Client: The target is the PTS mannose/fructose/sorbose transporter subunit IIB from Bacillota.

Target sequence: MIKLLRIDDRLIHGQVAMAWTKSVSADYIIVVDDASANDKMKQMILSLAKPVSTGLDIITSADFLSTFEKRKNQNLMIVTSSPKSAFEIVNAIPGEVDSINIGGLRYAEGKEKVNEYVAITSEDKNYLAKLKESGFKLIMQATPTGKAKIY

Starting antibody Fv: VH: QVQLQQSGPRLVRPSQTLSLTCAISGDSDPSSAPYRSWIRQSPSRGLEWLGRTNVLFRYSNYYAVSVKSRITVNPDTSRNQFTLQLNSVTPEDTALYYCARNNGGFIRHIGFGYWGQGTLVTVSS VL: QSALTQPASVSGSPGQSITISCTGTSSVDIGKYGVSWYQQHPDKAPKVLLYDVSKRYSGVSSRFSGSKSGNTASLTISGLQAEDQADYHCSSLASYDDQVFGGGTKLTVL

Structure prediction before any mutation:
């Protein structure tokens, strides 16, 4: 069962990962990020940042369906780094996701600021529009106790 | 306007493979509506979803349990087509076969907004 | 048998409202996946009417409306017209990897 689908370009980081897994009662994290799946150093950093009692898979987008089939009976938190990747994930598993958490997209020159922790490229904006038109509730919320705002 | 045109044989002998092709025209953004499905209709079973492929998450194929061991759905995105192959057919596979495409923007709940014209396939000696 | 149960037939007179039900069996959760509704005239492919229970596809008359209660979805046709005489099908996901149709309902306009 999917408890959370989160867009966060830092993927898993310390207190945020702990707070979210506890808040949604997740026991397994699937990180969908091609760069991390192909980089042992990034995998080690992510493994150290996860909650101790929580399982973790770090996978490419191509491996998402097979990984989901293996883990679908667990309480899943799915984390990915971009709106494009989130769009691909929800297209792989129709009907399994109703809302998407926009947890963090860091500012860089040329991005449009949406709030204090979400800045988007034109490509991000296009995929967020596609997700909204597809009927997903897009919730900007950095932490479980933080203010939630609909995108 | 999105249109689906079916082709393939209308008579197939028992134990042979049923093969159908669906060509899509007028589709300006195929990836926004990624599901390509085959559905058949018979008096005894009504409408029956057979399977789908996903052109966005390439070669992600799902099939109905009733035909899972015998069916293949293949995309051909370069020709904007997709195919049905149903192996080892019997007279119970006699039906009106439809291809279908989902509507753009409705990924949460698959709805079949575009249908082919239908192909009546008879399986007999 | 179908994982979605529809009545085999319904009838009504011009100008009346009728309702067609679609009930999920134990393997289909209409509350989670919703339904879509299709109209099919003789010798024609099905045509989508509604998706996500109650949302009309573009060009579909406001005489067609949808609702759900528990594990039953309903299609309501108000102001019944002769051309509404057709077969009506509901469809839903049974899971992310399985799609199902109801058995169909023949609507007769008397």
């Amino acid at each position: 069962m999917i408890k959370l689908l989160r867009i966060d370009d830092r993927l898993i980081h310390g207190q945020v990962a702990m707070a979210w897994t506890k808040s949604v009662s997740a026991d397994y994290i699937i990180v969908v990020d091609d760069a991390s799946a192909n980089d042992k150093m990034k995998q080690m950093i992510l493994s150290l940042a996860k909650p101790v009692s929580t399982g973790l898979d770090i996978i490419t987008s191509a491996d998402f369906l097979s990984t989901f089939e293996k883990r679908k009976n667990q309480n899943l938190m799915i984390v990915t780094s971009s709106p494009k990747s989130a769009f691909e994930i929800v297209n792989a598993i129709p009907g399994e996701v109703d809302s998407i958490n926009i947890g963090g997209l860091r500012y860089a020159e040329g991005k449009e600021k949406v709030n204090e922790y979400v800045a988007i490229t034109s490509e991000d904006k296009n995929y967020l529009a596609k997700l909204k038109e597809s009927g997903f509730k897009l919730i900007m919320q950095a932490t479980p106790t933080g203010k939630a705002k609909i995108y | 306007q999105v249109q689906l045109q079916q082709s393939g044989p209308r008579l197939v002998r028992p134990s042979q493979t049923l093969s159908l092709t669906c060509a899509i025209s007028g589709d300006s953004d195929p990836s926004s509506a990624p599901y390509r499905s085959w559905i058949r209709q018979s008096p005894s079973r009504g409408l029956e979803w057979l399977g789908r492929t996903n052109v966005l998450f390439r070669y992600s194929n799902y099939y109905a349990v009733s035909v899972k061991s015998r069916i293949t759905v293949n995309p051909d995105t370069s020709r904007n087509q997709f195919t049905l192959q149903l192996n080892s057919v019997t007279p119970e596979d006699t039906a009106l076969y439809y291809c279908a495409r989902n509507n753009g923007g409705f990924i949460r709940h698959i709805g079949f907004g575009y249908w082919g014209q239908g192909t009546l396939v008879t399986v007999s000696s | 048998q179908s994982a979605l149960t529809q009545p085999a037939s319904v009838s009504g007179s011009p100008g009346q409202s009728i309702t067609i039900s679609c009930t999920g069996t134990s393997s289909v959760d209409i509350g989670k996946y919703g339904v879509s509704w299709y109209q099919q005239h003789p010798d024609k492919a099905p045509k989508v009417l509604l998706y996500d229970v109650s949302k009309r596809y573009s060009g579909v008359s406001s005489r067609f409306s949808g609702s759900k209660s528990g594990n039953t979805a309903s299609l309501t046709i108000s102001g019944l017209q002769a051309e509404d005489q057709a077969d009506y099908h509901c469809s839903s996901l049974a899971s992310y990897d399985d799609q199902v149709f109801g058995g169909g309902t023949k609507l007769t306009v008397l």

Consultant: All structures and binding changes here are computed predictions, not measurements.

Client: With each chain numbered sequentially, H: and L: marking the binder's heavy and light chains and target residues unprefixed, do L:Y33N and L:L93F make the binder stick better?

Consultant: No, they make predicted binding far worse. Originally, L:Y33 rests against G95 and hydrogen-bonds to E96, while L:L93 touches P94. Asparagine may be too short or phenylalanine too bulky, but the design has no reliable pose to examine. The start remains the current lead.

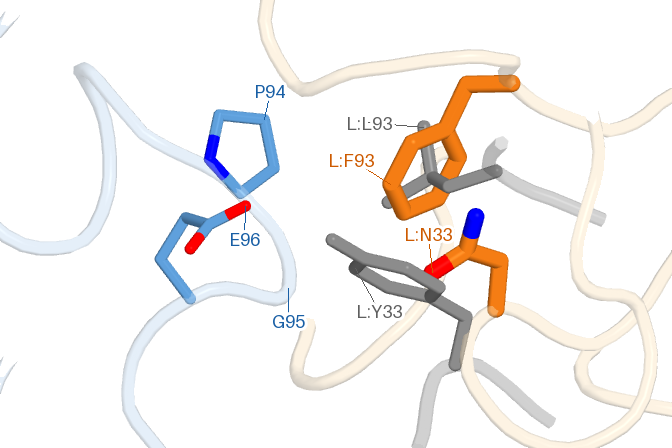
L:Y33N and L:L93F near P94, G95 and E96, with old side chains gray, new ones orange and target residues blue. These views use one predicted model apiece and draw its polar contacts as dashes; the text follows the consensus of the predictions, so the two can differ.

Client: Determine whether binding rises after H:G105N.

Consultant: No, predicted binding stays flat. The glycine's backbone hydrogen bond to S134 gives way to glancing contact with E133 and S134, and H:R108 loses its packing against D98. The replacement is dropped.

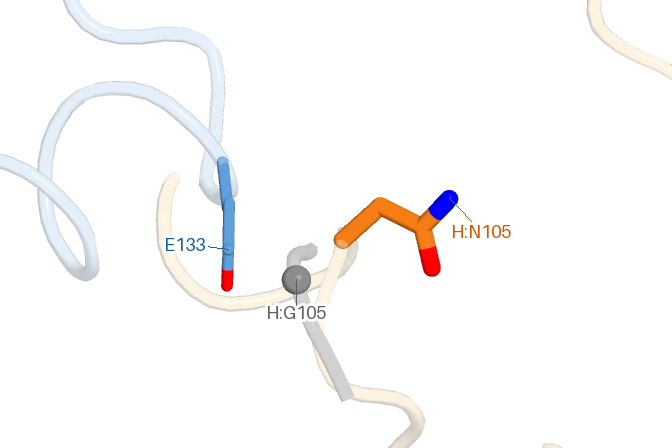
H:G105N near E133, with the old binder laid onto the new pose.

Client: Is the design with H:F57Y and H:S60A predicted to bind more strongly?

Consultant: Yes, it appears to, and it becomes the current lead. H:F57 lies against S61 and A92. Tyrosine keeps a ring on A92, reaches L65 and hydrogen-bonds to the S61 backbone. Position H:60 only grazes L65 either way, so the added hydroxyl is the likelier cause, though neither replacement is isolated.

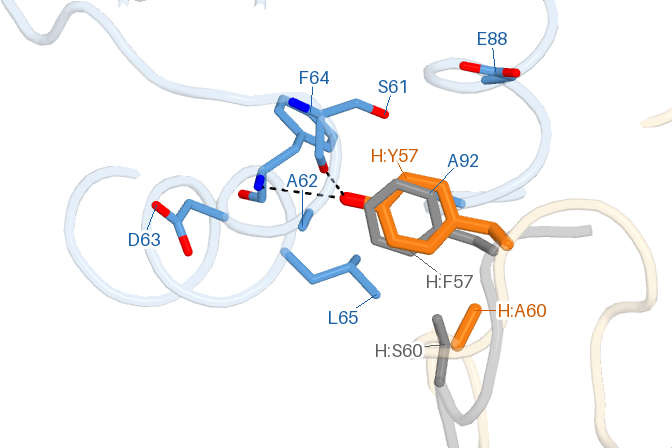
H:F57Y and H:S60A near S61, L65 and A92.

Client: What's the verdict on H:Y57N with H:Y59F?

Consultant: Indifferent: no real predicted change, so neither is kept. H:N57 loses the S61 bond and only skims L65 and A92. Meanwhile H:F59 settles against A62, which the tyrosine merely brushes, and H:Y62 gains a hydrogen bond to the A92 backbone. Losses and gains may cancel.

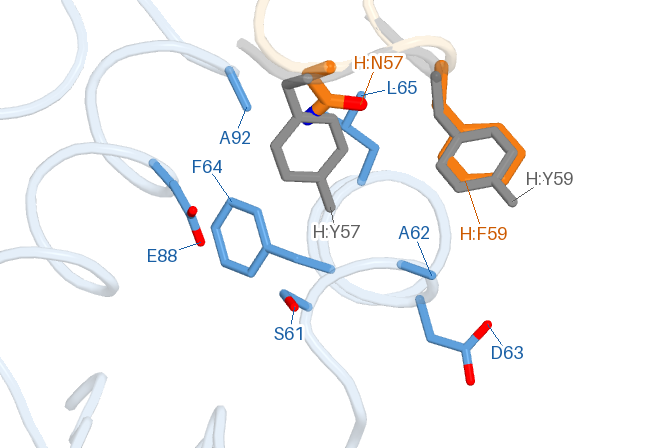
H:Y57N and H:Y59F near S61, A62, L65 and A92.

Client: Do H:P34R and L:Y96E improve binding?

Consultant: No, modelled binding is far worse, with no dependable pose. In the current lead, H:P34 touches N91, while L:Y96 fits against F68, I93, P94 and E96 and hydrogen-bonds to E69. Glutamate would trade that ring for a negative charge beside two acidic residues, though the arginine may also hurt.

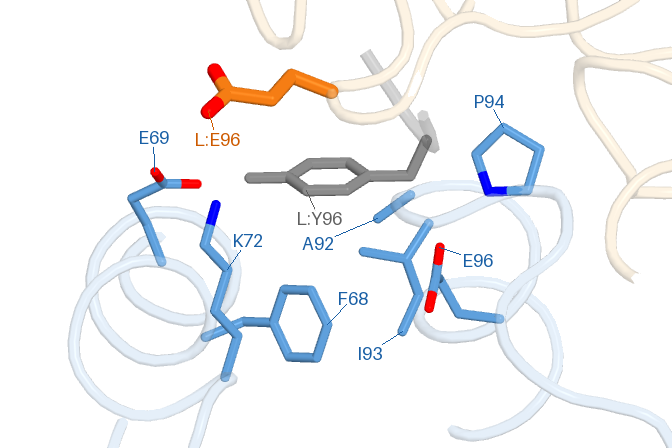
L:Y96E laid onto the earlier pose, near F68, E69, I93, P94 and E96.

Client: Does binding rise after H:I107L and H:R108E?

Consultant: No, it is predicted to fall sharply, leaving the pose uncertain. H:I107 nestles among F87, N91, S134 and F136, and H:R108 makes a backbone bond with G95 and a salt bridge with D98. Reversing that charge plausibly repels D98; leucine's separate effect is unknown.

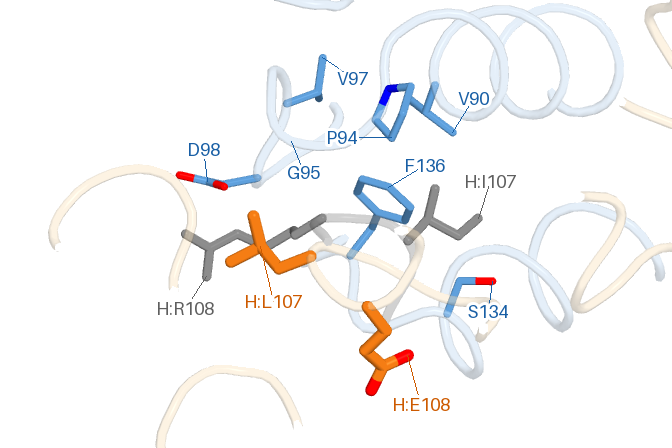
H:I107L and H:R108E laid onto the earlier pose, near G95, D98, S134 and F136.

Client: Is the H:D29E design predicted to bind more strongly?

Consultant: No, it appears comparable and is set aside. The longer acid loses aspartate's salt bridge with K130, while H:I107 gains contact with V90. That bridge may contribute little.

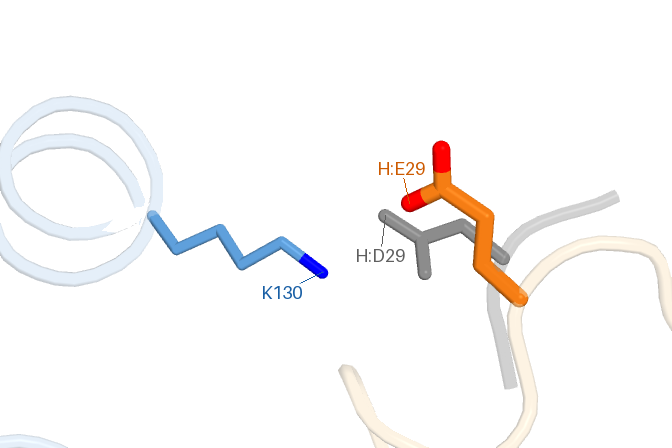
H:D29E beside K130.

Client: What's the verdict on H:R108L with L:Y33D?

Consultant: Unfavorable: much weaker predicted binding, and no trustworthy pose. Leucine cannot form arginine's salt bridge with D98. Aspartate removes the ring on G95 and would bring like charge toward E96, the tyrosine's hydrogen-bond partner. Either could be responsible.

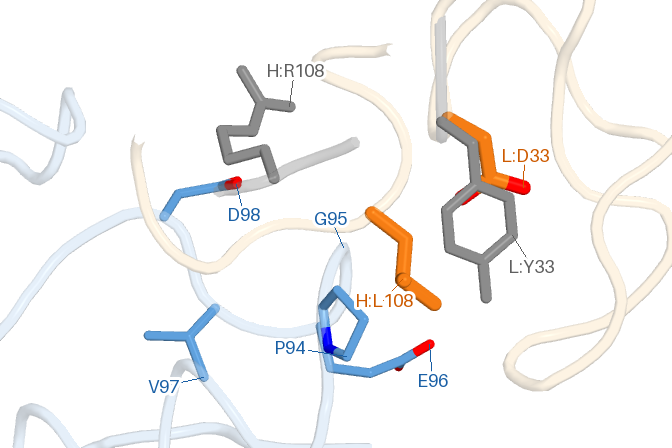
H:R108L and L:Y33D laid onto the earlier pose, near G95, E96 and D98.

Client: Do H:N54Y and L:V53I make the binder stick better?

Consultant: No, they worsen predicted binding. H:Y54 leans on N91 but bonds to the backbone of E88 instead of N91. Although H:R58 and H:Y62 gain contacts, H:Y57 loses its S61 bond and L65 packing, suggesting that the larger ring disturbs the loop. Position L:53 has no consistent target contact in either form.

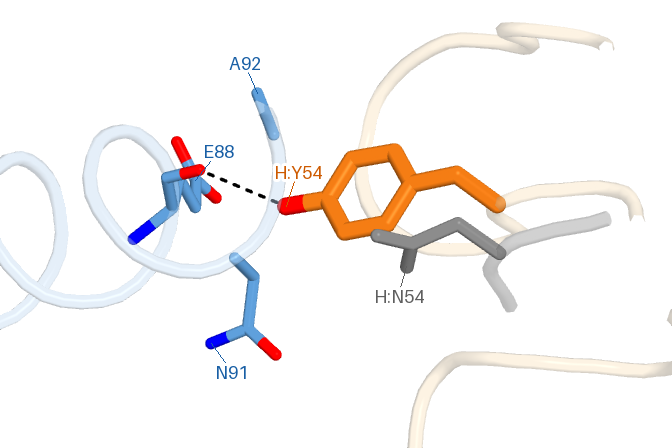
H:N54Y near E88, N91 and A92.

Client: Determine whether binding rises after H:S32W.

Consultant: No, computed binding stays flat, and the current lead stands. Serine skims F87 and S134, whereas tryptophan lies against K130 and E133, and H:Y62 gains its A92 bond. The contacts do not explain why this brings no benefit.

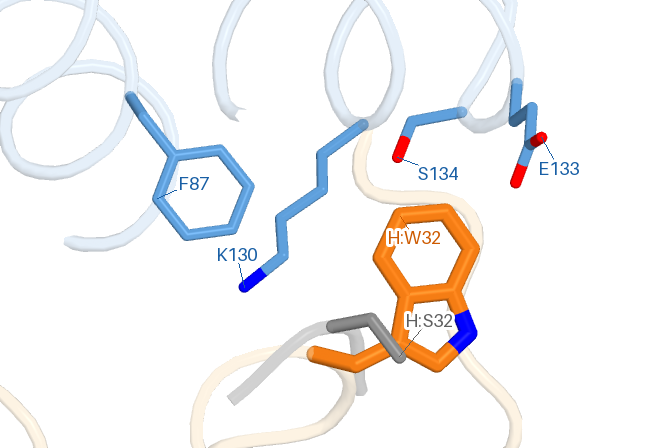
H:S32W near F87, K130, E133 and S134.

Client: Is the design with L:K32R and L:Y96N predicted to bind more strongly?

Consultant: No, it is expected to bind far more weakly and cannot be placed reliably. L:K32 forms a salt bridge with E96, and arginine preserves the charge. Asparagine cannot match the tyrosine's spread over F68, I93, P94 and E96, making it the likelier, though unproven, cause.

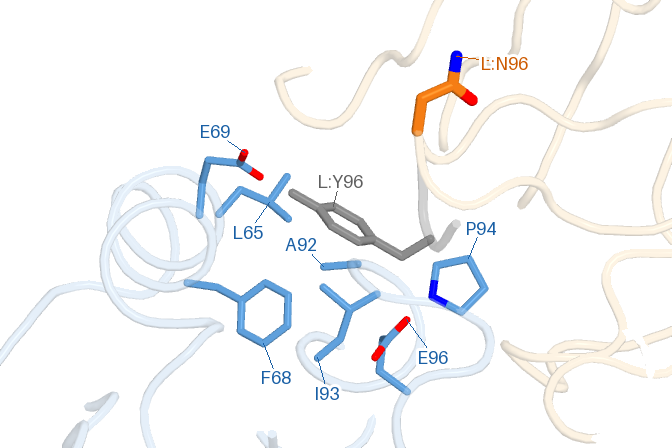
L:Y96N laid onto the earlier pose, near F68, E69, I93, P94 and E96.

Client: What's the verdict on H:S31E with H:Y59L?

Consultant: Indifferent: no real predicted change, so both are dropped. Glutamate exchanges serine's hydrogen bond to K130 for faint contact with F87 and Y127. Leucine gives up tyrosine's light touch on A62 and L65. Neither old interaction seems decisive.

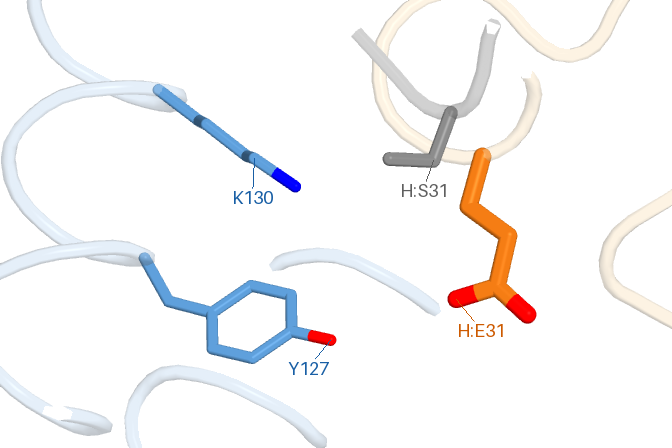
H:S31E near Y127 and K130.

Client: Does H:G105W improve binding?

Consultant: No, it makes modelled binding worse. Glycine hardly reaches E133, S134 and G135, while tryptophan presses against F87, V90, N91 and S134. However, H:I107 loses its packing against S134, L:L93 its packing against P94, and H:Y57 its S61 bond. The bulky ring probably competes for space that H:I107 already uses.

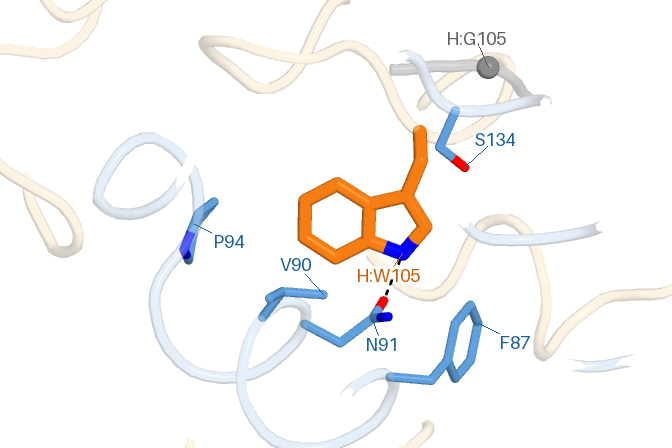
H:G105W near F87, V90, N91 and S134, with the old binder laid onto the new pose.

Client: Does binding rise after H:L56I and H:G104P?

Consultant: Yes, predicted binding rises, and this becomes the current lead. Isoleucine keeps leucine's contact with F87 and adds E88, while H:Y62 bonds to the A92 backbone. Position H:104 makes no lasting target contact before or after, though proline may stiffen CDR-H3. The credit cannot be divided between them.

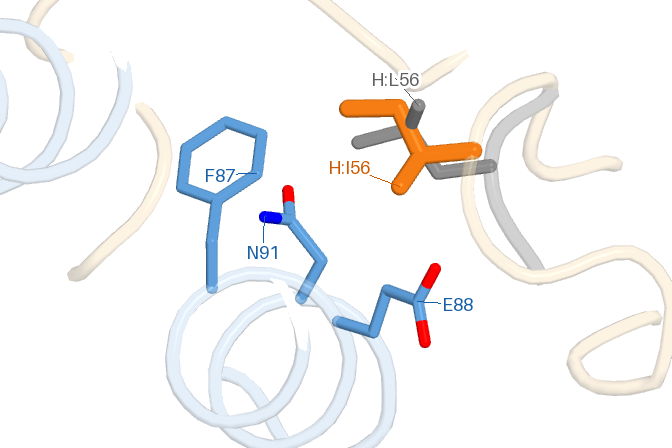
H:L56I near F87, E88 and N91.

Client: Is the design with H:Y35L and L:Y96W predicted to bind more strongly?

Consultant: No, the prediction is weaker binding. H:L35 loses tyrosine's bond to the N91 backbone and only grazes N91 and P94. L:W96 still packs broadly, now including L65, but gives up P94 and the E69 hydrogen bond. L:L93 also slips off P94. Uncovering that proline may outweigh a new contact between H:P104 and E133.

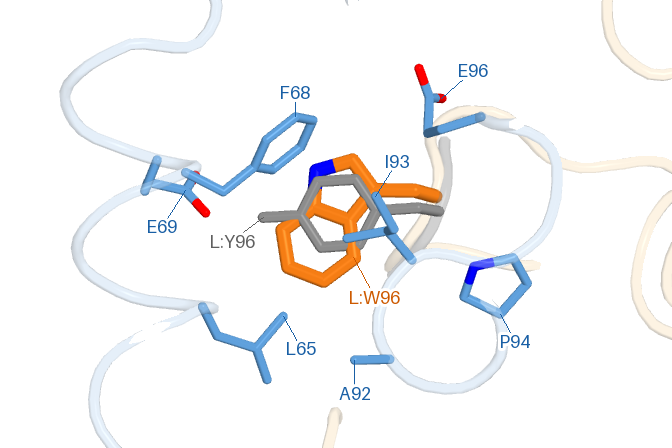
L:Y96W near L65, F68, E69 and P94.

Client: What's the verdict on H:S32T with H:N103D?

Consultant: Indifferent: no real computed change, and neither carries forward. Position H:32 shifts from brushing K130 to brushing E133 and S134, position H:103 still lacks a steady partner, and H:P34 loses its packing against N91. Both replacements seem peripheral.

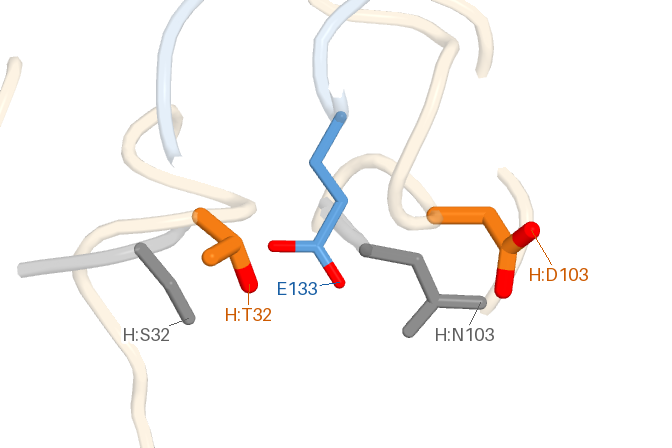
H:S32T and H:N103D, shown with E133.

Client: Does H:Y59F alone make the binder stick better?

Consultant: Yes, it improves predicted binding and is kept. Both rings rest on A62, so the effect of removing the hydroxyl may be indirect. H:N54 gains packing and another hydrogen bond with N91, and H:I56 reaches N91 too. In exchange, H:P34 and H:Y35 lose packing against N91, as does H:Y57 against S61. Its earlier pairing with H:Y57N may mask the benefit, though the surrounding sequence also differs.

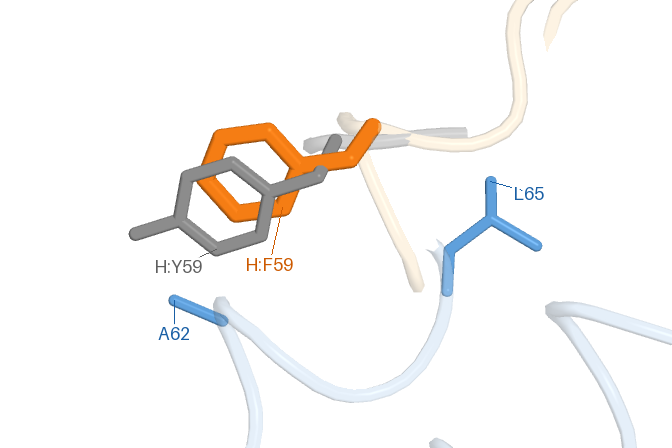
H:Y59F near A62 and L65.

Client: Which design is best overall?

Consultant: That last one, carrying H:L56I, H:F57Y, H:Y59F, H:S60A and H:G104P. It is predicted to bind far better than the start, with a confidently modelled interface.

Final sequence: VH: QVQLQQSGPRLVRPSQTLSLTCAISGDSDPSSAPYRSWIRQSPSRGLEWLGRTNVIYRFANYYAVSVKSRITVNPDTSRNQFTLQLNSVTPEDTALYYCARNNPGFIRHIGFGYWGQGTLVTVSS VL: QSALTQPASVSGSPGQSITISCTGTSSVDIGKYGVSWYQQHPDKAPKVLLYDVSKRYSGVSSRFSGSKSGNTASLTISGLQAEDQADYHCSSLASYDDQVFGGGTKLTVL

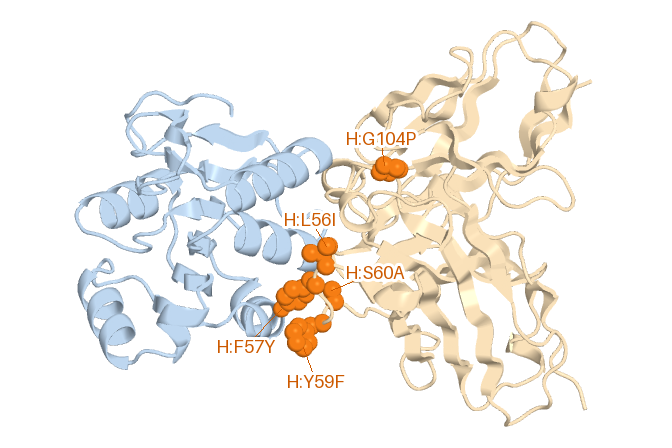
The final complex, with the target pale blue, the binder pale orange and side chains that differ from the start as orange spheres.

Client: What does this target want from a binder?

Consultant: The predictions favor covering the target's loop around P94 and G95 with rings and aliphatic side chains: H:Y35, H:I110, L:Y33, L:L93 and L:Y96. They favor positive partners for its acids, H:R108 for D98 and L:K32 for E96, and hydrophobic H:I107 against F87 and F136. Support for these comes from contacts and paired replacements, so individual contributions remain uncertain.

Against the target's helices, they favor modest refinements in CDR-H2: isoleucine at H:56 by F87 and E88, tyrosine at H:57 to bond with S61, and phenylalanine at H:59 on A62, while keeping small, polar H:N54 beside N91.

They argue against acids facing E69, E96 or D98, against stripping tyrosines from around P94, and against bulky rings at H:54 or H:105, where new contacts appear to cost established ones.